# Design review: a minibinder against UPF0102 protein DU000_09750

The target was the UPF0102 protein DU000_09750 from Pseudomonadota, and the sequence used may represent one domain of it.

Target sequence: MPAEHLTRGAAAEAAARAHLETHGLRWVASNVRYRHGELDLIMQQHDTLVFVEVRYRQSARYGGAIASVTPAKQARVRAAAAAYLQAQSAYQSMPCRFDVVAITGNDIEWLTGAF

Starting binder, 73 residues: MTEEERVKKKFARTVFRYVLSGGKKPFSPFSKRELEILIEIFKRTKQSAFLIELLKEIYREFFPEAIPELERR

Here is the predicted structure of the unmutated complex.
Amino acid sequence: MPAEHLTRGAAAEAAARAHLETHGLRWVASNVRYRHGELDLIMQQHDTLVFVEVRYRQSARYGGAIASVTPAKQARVRAAAAAYLQAQSAYQSMPCRFDVVAITGNDIEWLTGAF
Amino acid sequence: MTEEERVKKKFARTVFRYVLSGGKKPFSPFSKRELEILIEIFKRTKQSAFLIELLKEIYREFFPEAIPELERR
């Protein structure tokens, strides 16, 4: 049976998207999966394509360094972004960057250009 | 932190709780001043259809007096 409410991951993604949209970014895509990695959230700010990694922790006590995305995860995100750009000719020459949105208990932080 | 940034974070947190609950609207009243700030943010940003409908859902239940201002212009 389907769950009656969304997972914490889906709730964190929706909150991150809302936060970025109230900062003027435009939503492009969500949950784009490739063999070697996944893109949580793709946004656009002016002429920059922004790949956003969304992280959730219930509390900061459990070691949520807000910008901490492991080198292995960074590599997987970069590989997925390259595949996305390869498939989307409209975006191929755009500058891009990688941001992190971390949701920790009652806080939300947005680190631009995190990696 | 600016008052506007605080309101953006409060709104994002409201969205988190709303989605996590499967669409049950949380009790999280925005003050009149906070609503005015949020309305100004919405006017200057182009919102997705998803976000617009979510905002209407939240406003209808918690702040019905704000709906006419959201529909003006």

The site comprised an alanine-rich target helix, from about Thr7 to His23, and a neighbouring patch of strand and loop containing Tyr56, Ile103 and Asn106 to Ile108. The binder lay along it with its first helix, supported by its second and third helices and the loop between them. All structures and binding outcomes here were computed rather than measured. Each design placed one substitution in the binder, starting from the running best.

## 1. Ala12Arg

The verdict on Ala12Arg was a severely impaired binder, as predicted against the starting design. Binder Ala12, in the first helix, had rested against target His19, and with arginine the complex could not be modelled confidently. A methyl group fits where two helices approach closely, whereas a long, charged side chain probably had no room.

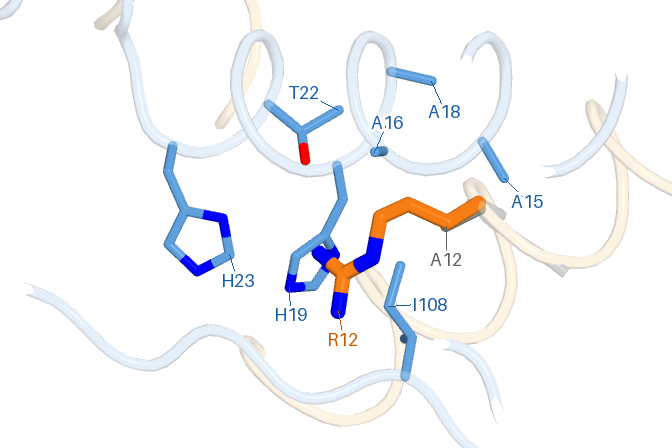
Ala12Arg laid onto the earlier pose near target Ala15, His19 and Ile108, with the old side chain gray, the new one orange and target residues blue. Only one of the repeated predictions is pictured each time, with dashes for its possible hydrogen bonds; the text counts only contacts that most of the models share.

## 2. Gly22Asn

From what the model said, Gly22Asn likely diminished binding greatly. Binder Gly22, in a loop, had only grazed target Glu4, and asparagine grazed Glu4 and Arg8. The pose shifted, however. Binder Lys8 left target His23 for Ala18 and a salt bridge with Glu21, and binder Phe11 gained target Ala14. Binder Glu5 lost its hydrogen bond to target His23, and binder Lys9 its salt bridge to target Asp107. Glycine may have allowed a backbone turn or close approach that asparagine could not.

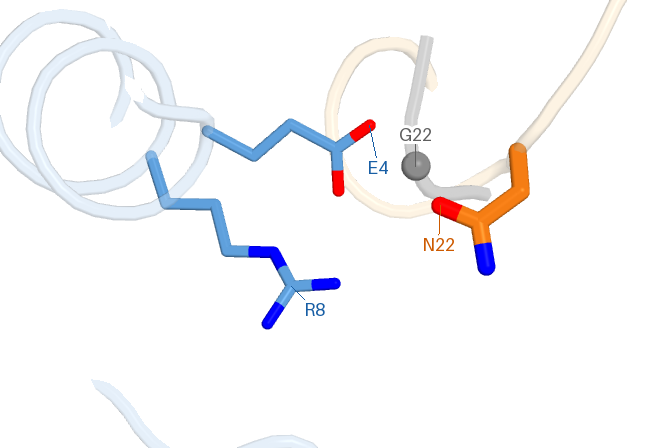
Gly22Asn near target Glu4 and Arg8, with the old binder laid onto the new pose.

## 3. Arg13Pro

Against the running best, Arg13Pro was predicted to bind far more weakly. Binder Arg13 had lain against target Asn106 and hydrogen-bonded to its backbone, while the variant had no reliable placement. Proline cannot supply that bond and also interrupts a helix's own hydrogen bonding, so either effect could have been responsible.

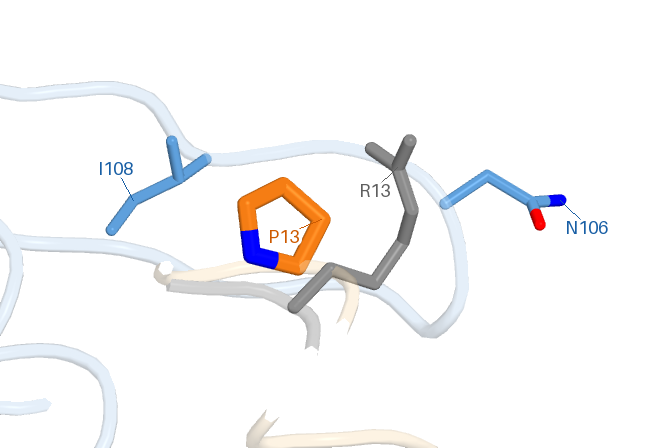
Arg13Pro beside target Asn106 and Ile108.

## 4. Ala12Asn

Ala12Asn was judged, by prediction, a much poorer binder. Alanine's contact with target His19 again gave way to an uncertain pose. Asparagine is neutral and much shorter than arginine, which suggested that even modest polar bulk was too much here.

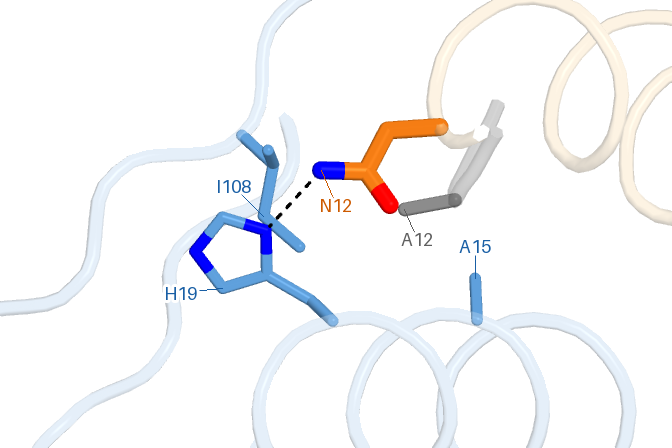
Ala12Asn among target Ala15, His19 and Ile108.

## 5. Lys8Tyr

The model indicated that Lys8Tyr likely weakened binding sharply. Binder Lys8, in the first helix, had lain across target Thr22 and His23, and no dependable complex emerged with tyrosine. A flexible chain can bend around the end of the target helix in a way that a rigid ring probably could not.

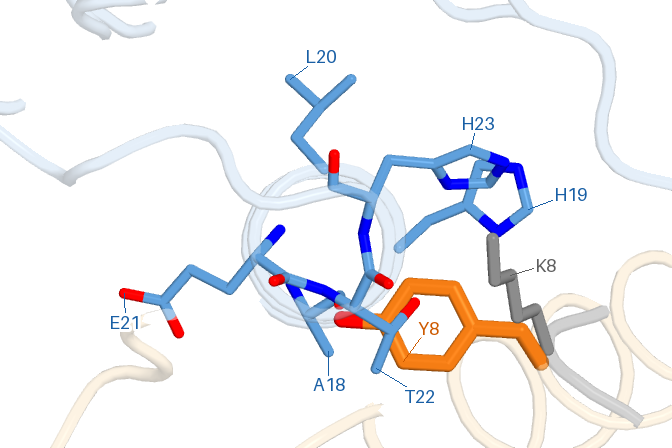
Lys8Tyr laid onto the earlier pose near target His19, Thr22 and His23.

## 6. Lys9Asn

Compared with the running best, Lys9Asn was predicted to bind more tightly, and it was carried forward. Binder Lys9, in the first helix, had formed a salt bridge with target Asp107, touched Ile108 and hydrogen-bonded to the Ile108 backbone. Asparagine only brushed target His19 and Ile108. Binder Arg17 also lost its hydrogen bond to target Asn106, and binder Leu51 its contact with target Glu21. The contacts did not explain the gain, although exposed salt bridges often contribute little because water competes for both charges.

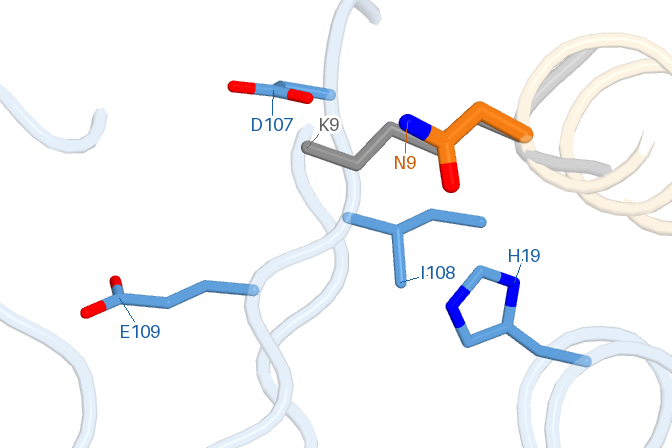
Lys9Asn near target His19, Asp107 and Ile108.

## 7. Gln47Ile

The predicted verdict on Gln47Ile was a roughly equivalent binder, and it was not kept. In the Lys9Asn design, binder Gln47, in the loop before the third helix, touched target Glu21 and hydrogen-bonded to its backbone. Isoleucine gave up that bond but packed against both Glu21 and Thr22.

Binder Arg17 and Ser48 gained hydrogen bonds to target Asn106 and Arg17, respectively. Binder Phe11 gained target Ala18, while binder Val15 lost target Ala15. These exchanges appeared to balance.

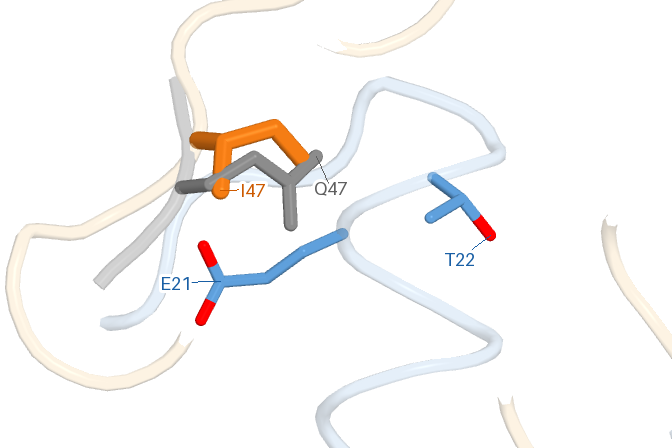
Gln47Ile beside target Glu21 and Thr22.

## 8. Lys8Arg

According to the model, Lys8Arg likely had little effect on binding, so lysine stayed. Arginine preserved the contacts with target Thr22 and His23 and added a hydrogen bond to the Thr22 backbone, while binder Arg17 regained its bond to target Asn106. Unlike tyrosine, arginine is long, flexible and positive, which probably let it substitute for lysine.

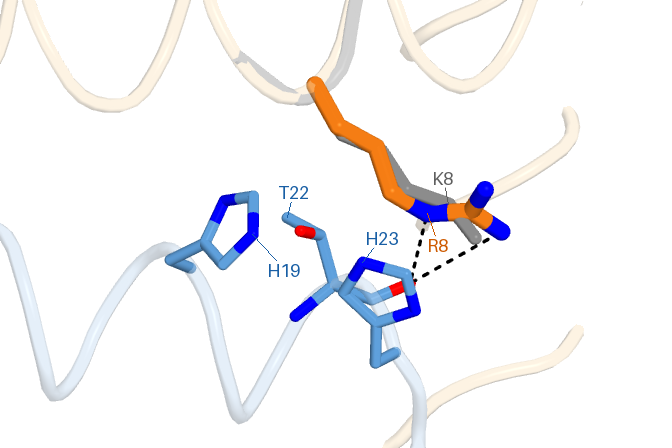
Lys8Arg near target His19, Thr22 and His23.

## 9. Ala12Lys

Next to the running best, Ala12Lys was expected to bind far more weakly. With lysine replacing the alanine against target His19, the binder could not be placed with confidence. All three replacements were larger and more polar than alanine, so crowding was a plausible common cause, although size and polarity were not separated.

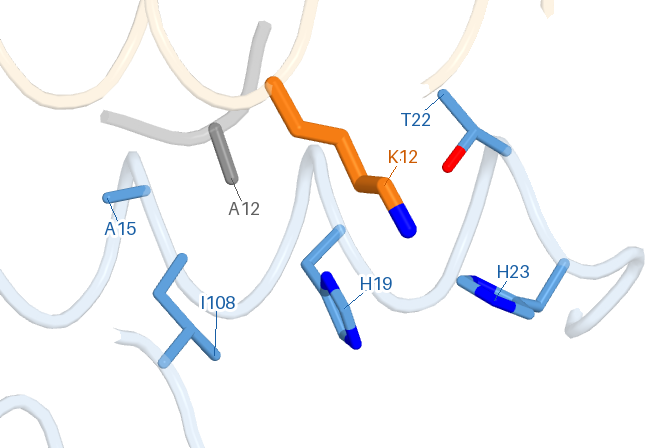
Ala12Lys among target Ala15, His19 and Ile108.

## 10. Glu5Leu

Glu5Leu came out as an impaired binder in the prediction. Binder Glu5, early in the first helix, had both touched target His23 and hydrogen-bonded to it, whereas leucine hardly reached it. A hydrocarbon side chain cannot hydrogen-bond to histidine, and it apparently found no packing to compensate.

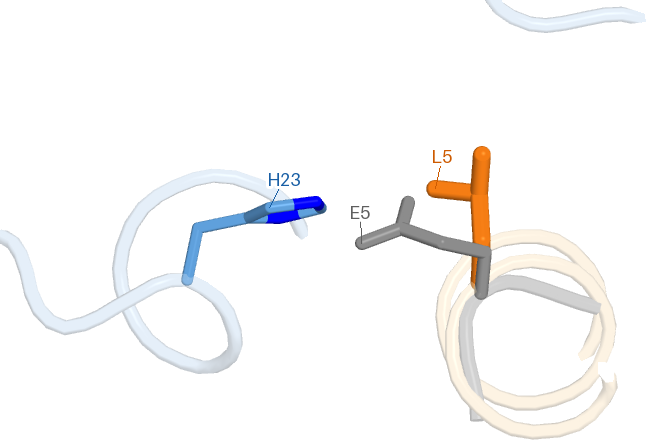
Glu5Leu beside target His23.

## 11. Lys46Asp

By the model's account, Lys46Asp likely left binding about unchanged, and it was not adopted. Binder Lys46, in the loop before the third helix, had only skimmed target Glu21, and aspartate skimmed Glu21 and Arg26. Tolerance of a charge reversal suggested a peripheral position that faced mostly solvent.

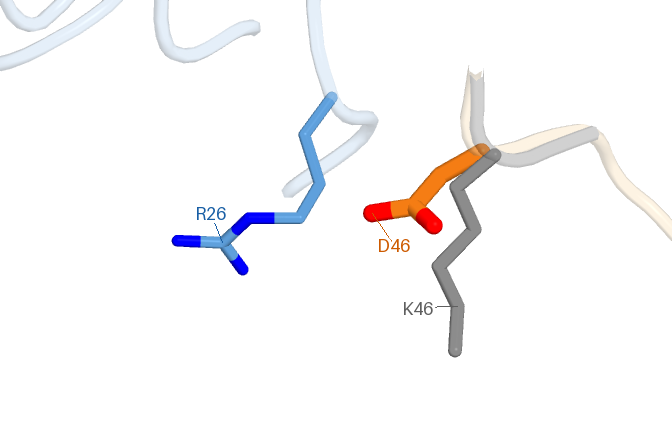
Lys46Asp near target Arg26.

## 12. Phe16Glu

Relative to the running best, Phe16Glu was predicted to bind much more weakly. Binder Phe16, in the first helix, had nestled against target Ala11, Ala12, Ala15, Tyr56 and Ile103. Glutamate yielded no trustworthy pose, probably because it removed the ring and put a charge into a largely nonpolar pocket.

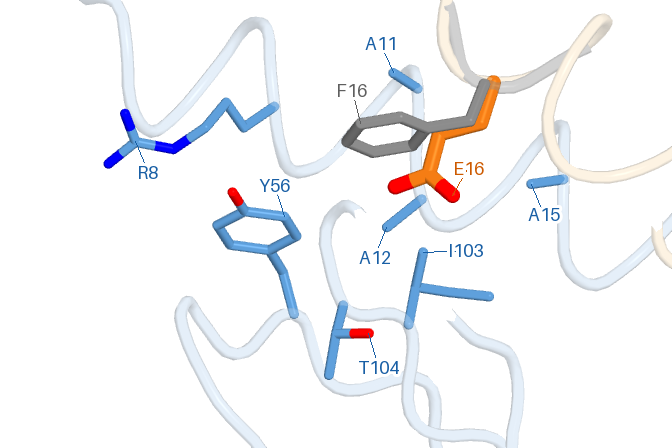
Phe16Glu laid onto the earlier pose among target Ala11, Ala12, Ala15, Tyr56 and Ile103.

## 13. Phe16Met

The computed verdict on Phe16Met was a badly impaired binder. Methionine kept the contact with target Ile103 but lay toward Asn106 and Asp107, leaving the three alanines and Tyr56. Binder Leu51 regained target Glu21. Hydrophobicity alone therefore seemed insufficient, and the broad, flat ring was probably needed to span the target's helix and strands.

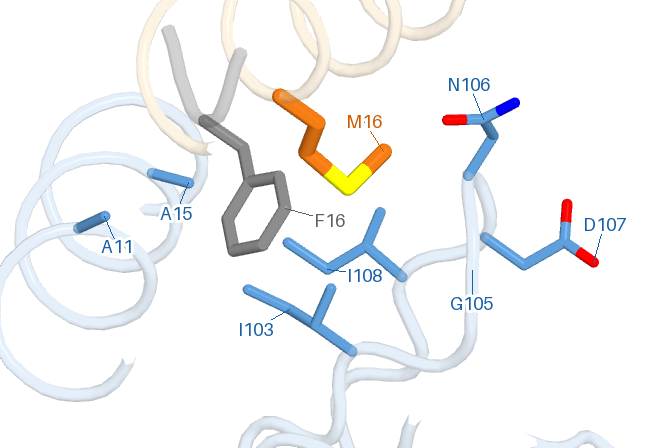
Phe16Met near target Ala11, Ala15, Ile103, Asn106 and Asp107.

## 14. Ile41Pro

The model suggested that Ile41Pro likely diminished binding. Position 41, in the binder's second helix, touched target Thr22 with either residue. Binder Lys8 and Ser48 gained hydrogen bonds to the target Thr22 backbone and to Glu21, respectively, and binder Phe11 gained target Ala18. However, binder Leu20 lost target Ala11, and binder Gln47 lost its bond to the target Glu21 backbone. Proline may have distorted the supporting helix and unsettled these distant contacts.

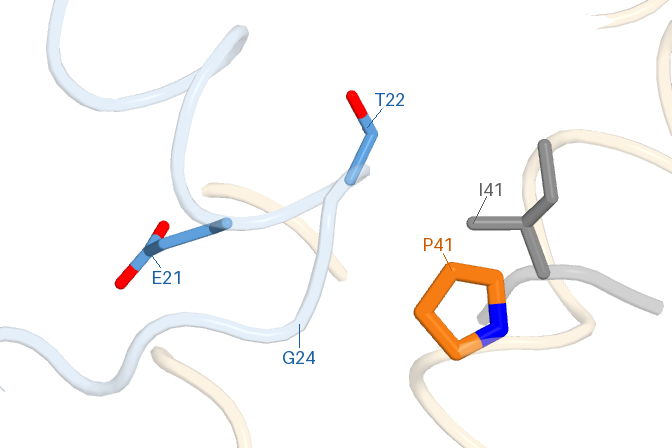
Ile41Pro near target Glu21, Thr22 and Gly24.

## 15. Phe11His

Set against the running best, Phe11His was predicted to bind far more weakly. Binder Phe11, in the first helix, had packed against target Thr22, and histidine left the pose unresolved. A smaller, polar ring may have been a poor replacement both at the interface and in the binder's own packing.

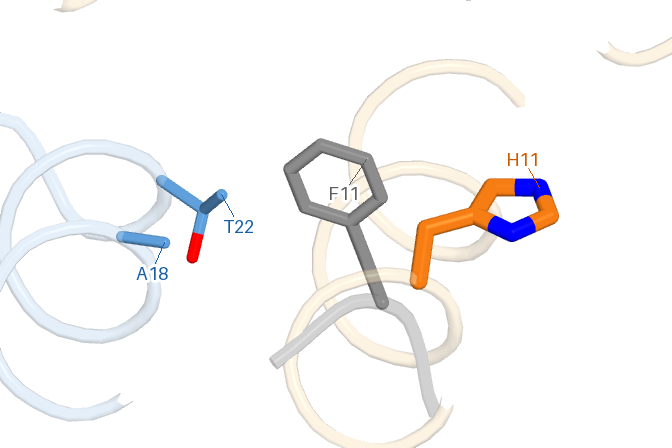
Phe11His near target Ala18 and Thr22.

## 16. Leu51Asp

Leu51Asp was assessed as a much weaker binder in the computation. Binder Leu51, in the third helix, had rested on target Ala18, and aspartate produced no convincing complex. A carboxylate facing that methyl group, close to the negative target Glu21, was probably costly to bury.

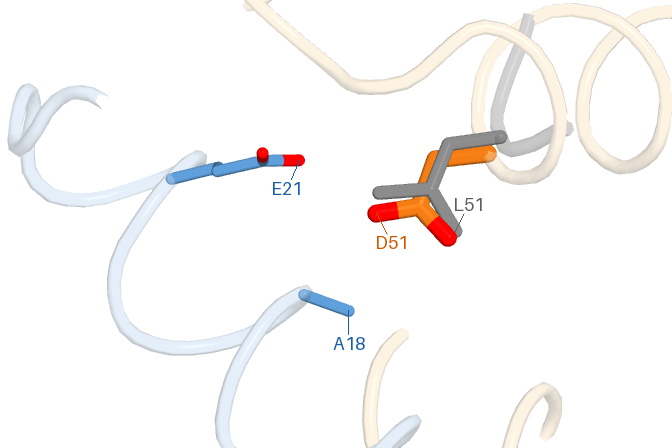
Leu51Asp laid onto the earlier pose near target Ala18 and Glu21.

## 17. Leu51Ala

From what the model said, Leu51Ala likely enhanced binding, and it joined Lys9Asn in the running best. Leucine's contact with target Ala18 disappeared, and alanine made no lasting target contact. Binder Phe11 lost target Thr22, while binder Arg17 regained its hydrogen bond to target Asn106.

That bond had also returned in designs 7 and 8 without benefit, so the contacts offered no clear explanation. A small, helix-friendly residue may have eased crowding. The result also suggested that aspartate's problem had been its own chemistry rather than the loss of leucine.

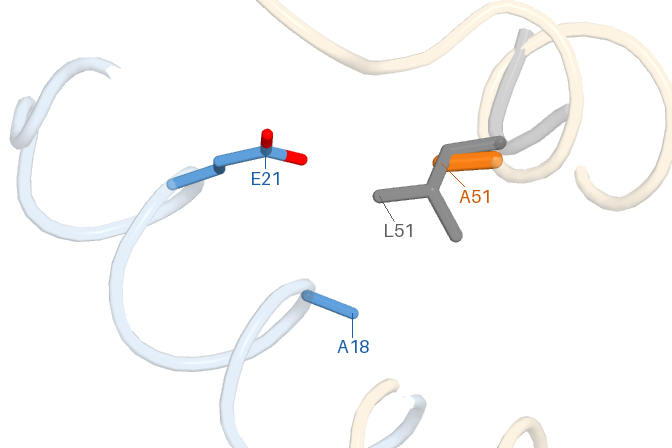
Leu51Ala near target Ala18 and Glu21.

## 18. Lys8Arg

Lys8Arg and the running best, now carrying Leu51Ala, were predicted to bind about equally, so lysine was retained. Arginine again kept the contacts with target Thr22 and His23 and added a hydrogen bond to the Thr22 backbone. As before, the extra bond brought no evident advantage.

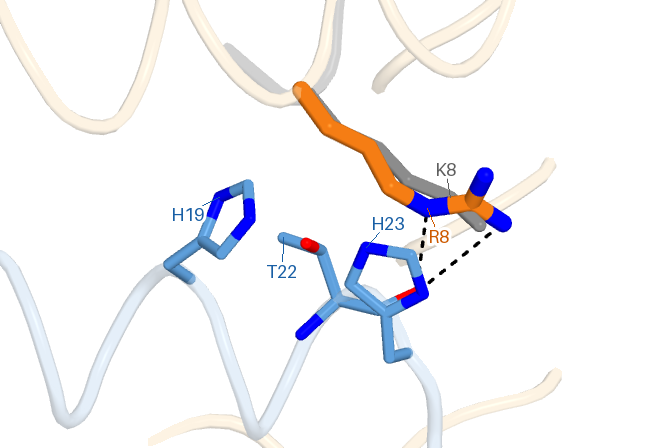
Lys8Arg beside target Thr22 and His23.

## 19. Gln47Ile

With Leu51Ala present, the predicted verdict on Gln47Ile was an impaired binder, and glutamine stayed. Isoleucine touched target Glu21 but could not replace glutamine's hydrogen bond to its backbone. Binder Thr45 gained a contact with target Thr22, but isoleucine itself did not, and the hydrogen bonds gained in design 7 were not gained here. The lost bond may therefore have gone uncompensated.

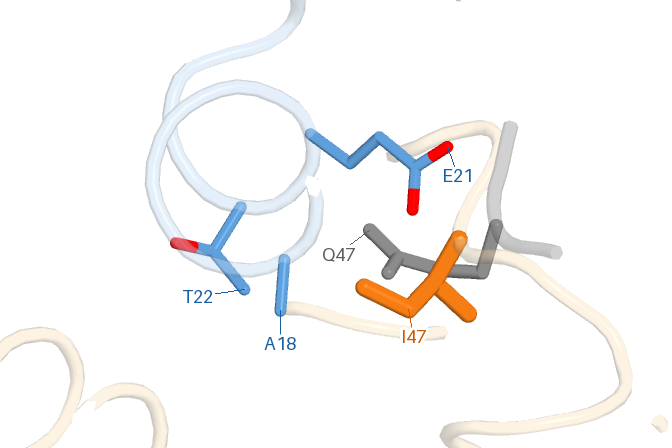
Gln47Ile near target Ala18, Glu21 and Thr22.

## The best design and what the target wants

The best design carried Lys9Asn/Leu51Ala. It had a confidently modelled interface and was predicted to bind far better than the starting design.

Final sequence: MTEEERVKNKFARTVFRYVLSGGKKPFSPFSKRELEILIEIFKRTKQSAFAIELLKEIYREFFPEAIPELERR

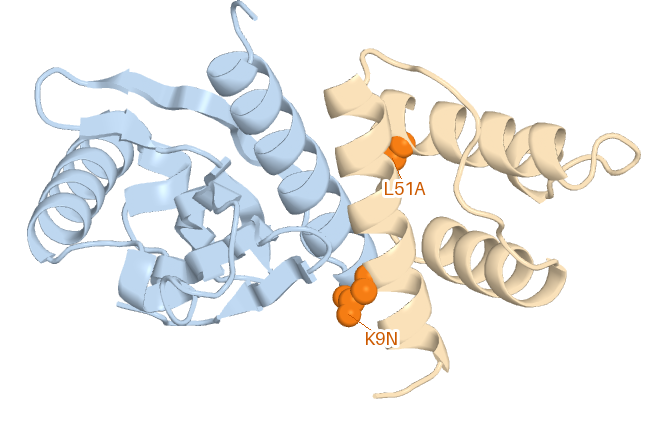
The final complex, with the target pale blue, the binder pale orange and the Lys9Asn/Leu51Ala side chains as orange spheres.

The predictions favored a close, nonpolar fit of the binder's first helix against the target's alanine-rich helix. At its centre, they called for phenylalanine at binder position 16, bridging the target alanines, Tyr56 and Ile103, and for a small alanine at position 12 against target His19. Binder Phe11 was preferred to histidine, although it had no steady target contact in the final model. Binder Val15, Val19 and Leu20 extended the packing but were not varied.

Around this core, the predictions favored polar residues. These were binder Glu5 bonding to target His23, lysine or arginine at position 8 over target Thr22 and His23, and binder Gln47 bonding to the target Glu21 backbone. Binder Arg13 and the untested Arg17 engaged target Asn106. Asparagine was preferred to lysine at binder position 9 and alanine to leucine at 51, so fewer contacts could accompany better predicted binding. Position 46 accepted either charge.

The predictions argued against larger polar residues at binder position 12, glutamate or methionine at 16, tyrosine at 8 and aspartate at 51. They also disfavored proline at helical positions 13 and 41, asparagine in place of Gly22, and nonpolar replacements for the hydrogen-bonding side chain at position 5 or, once Ala51 was present, at position 47.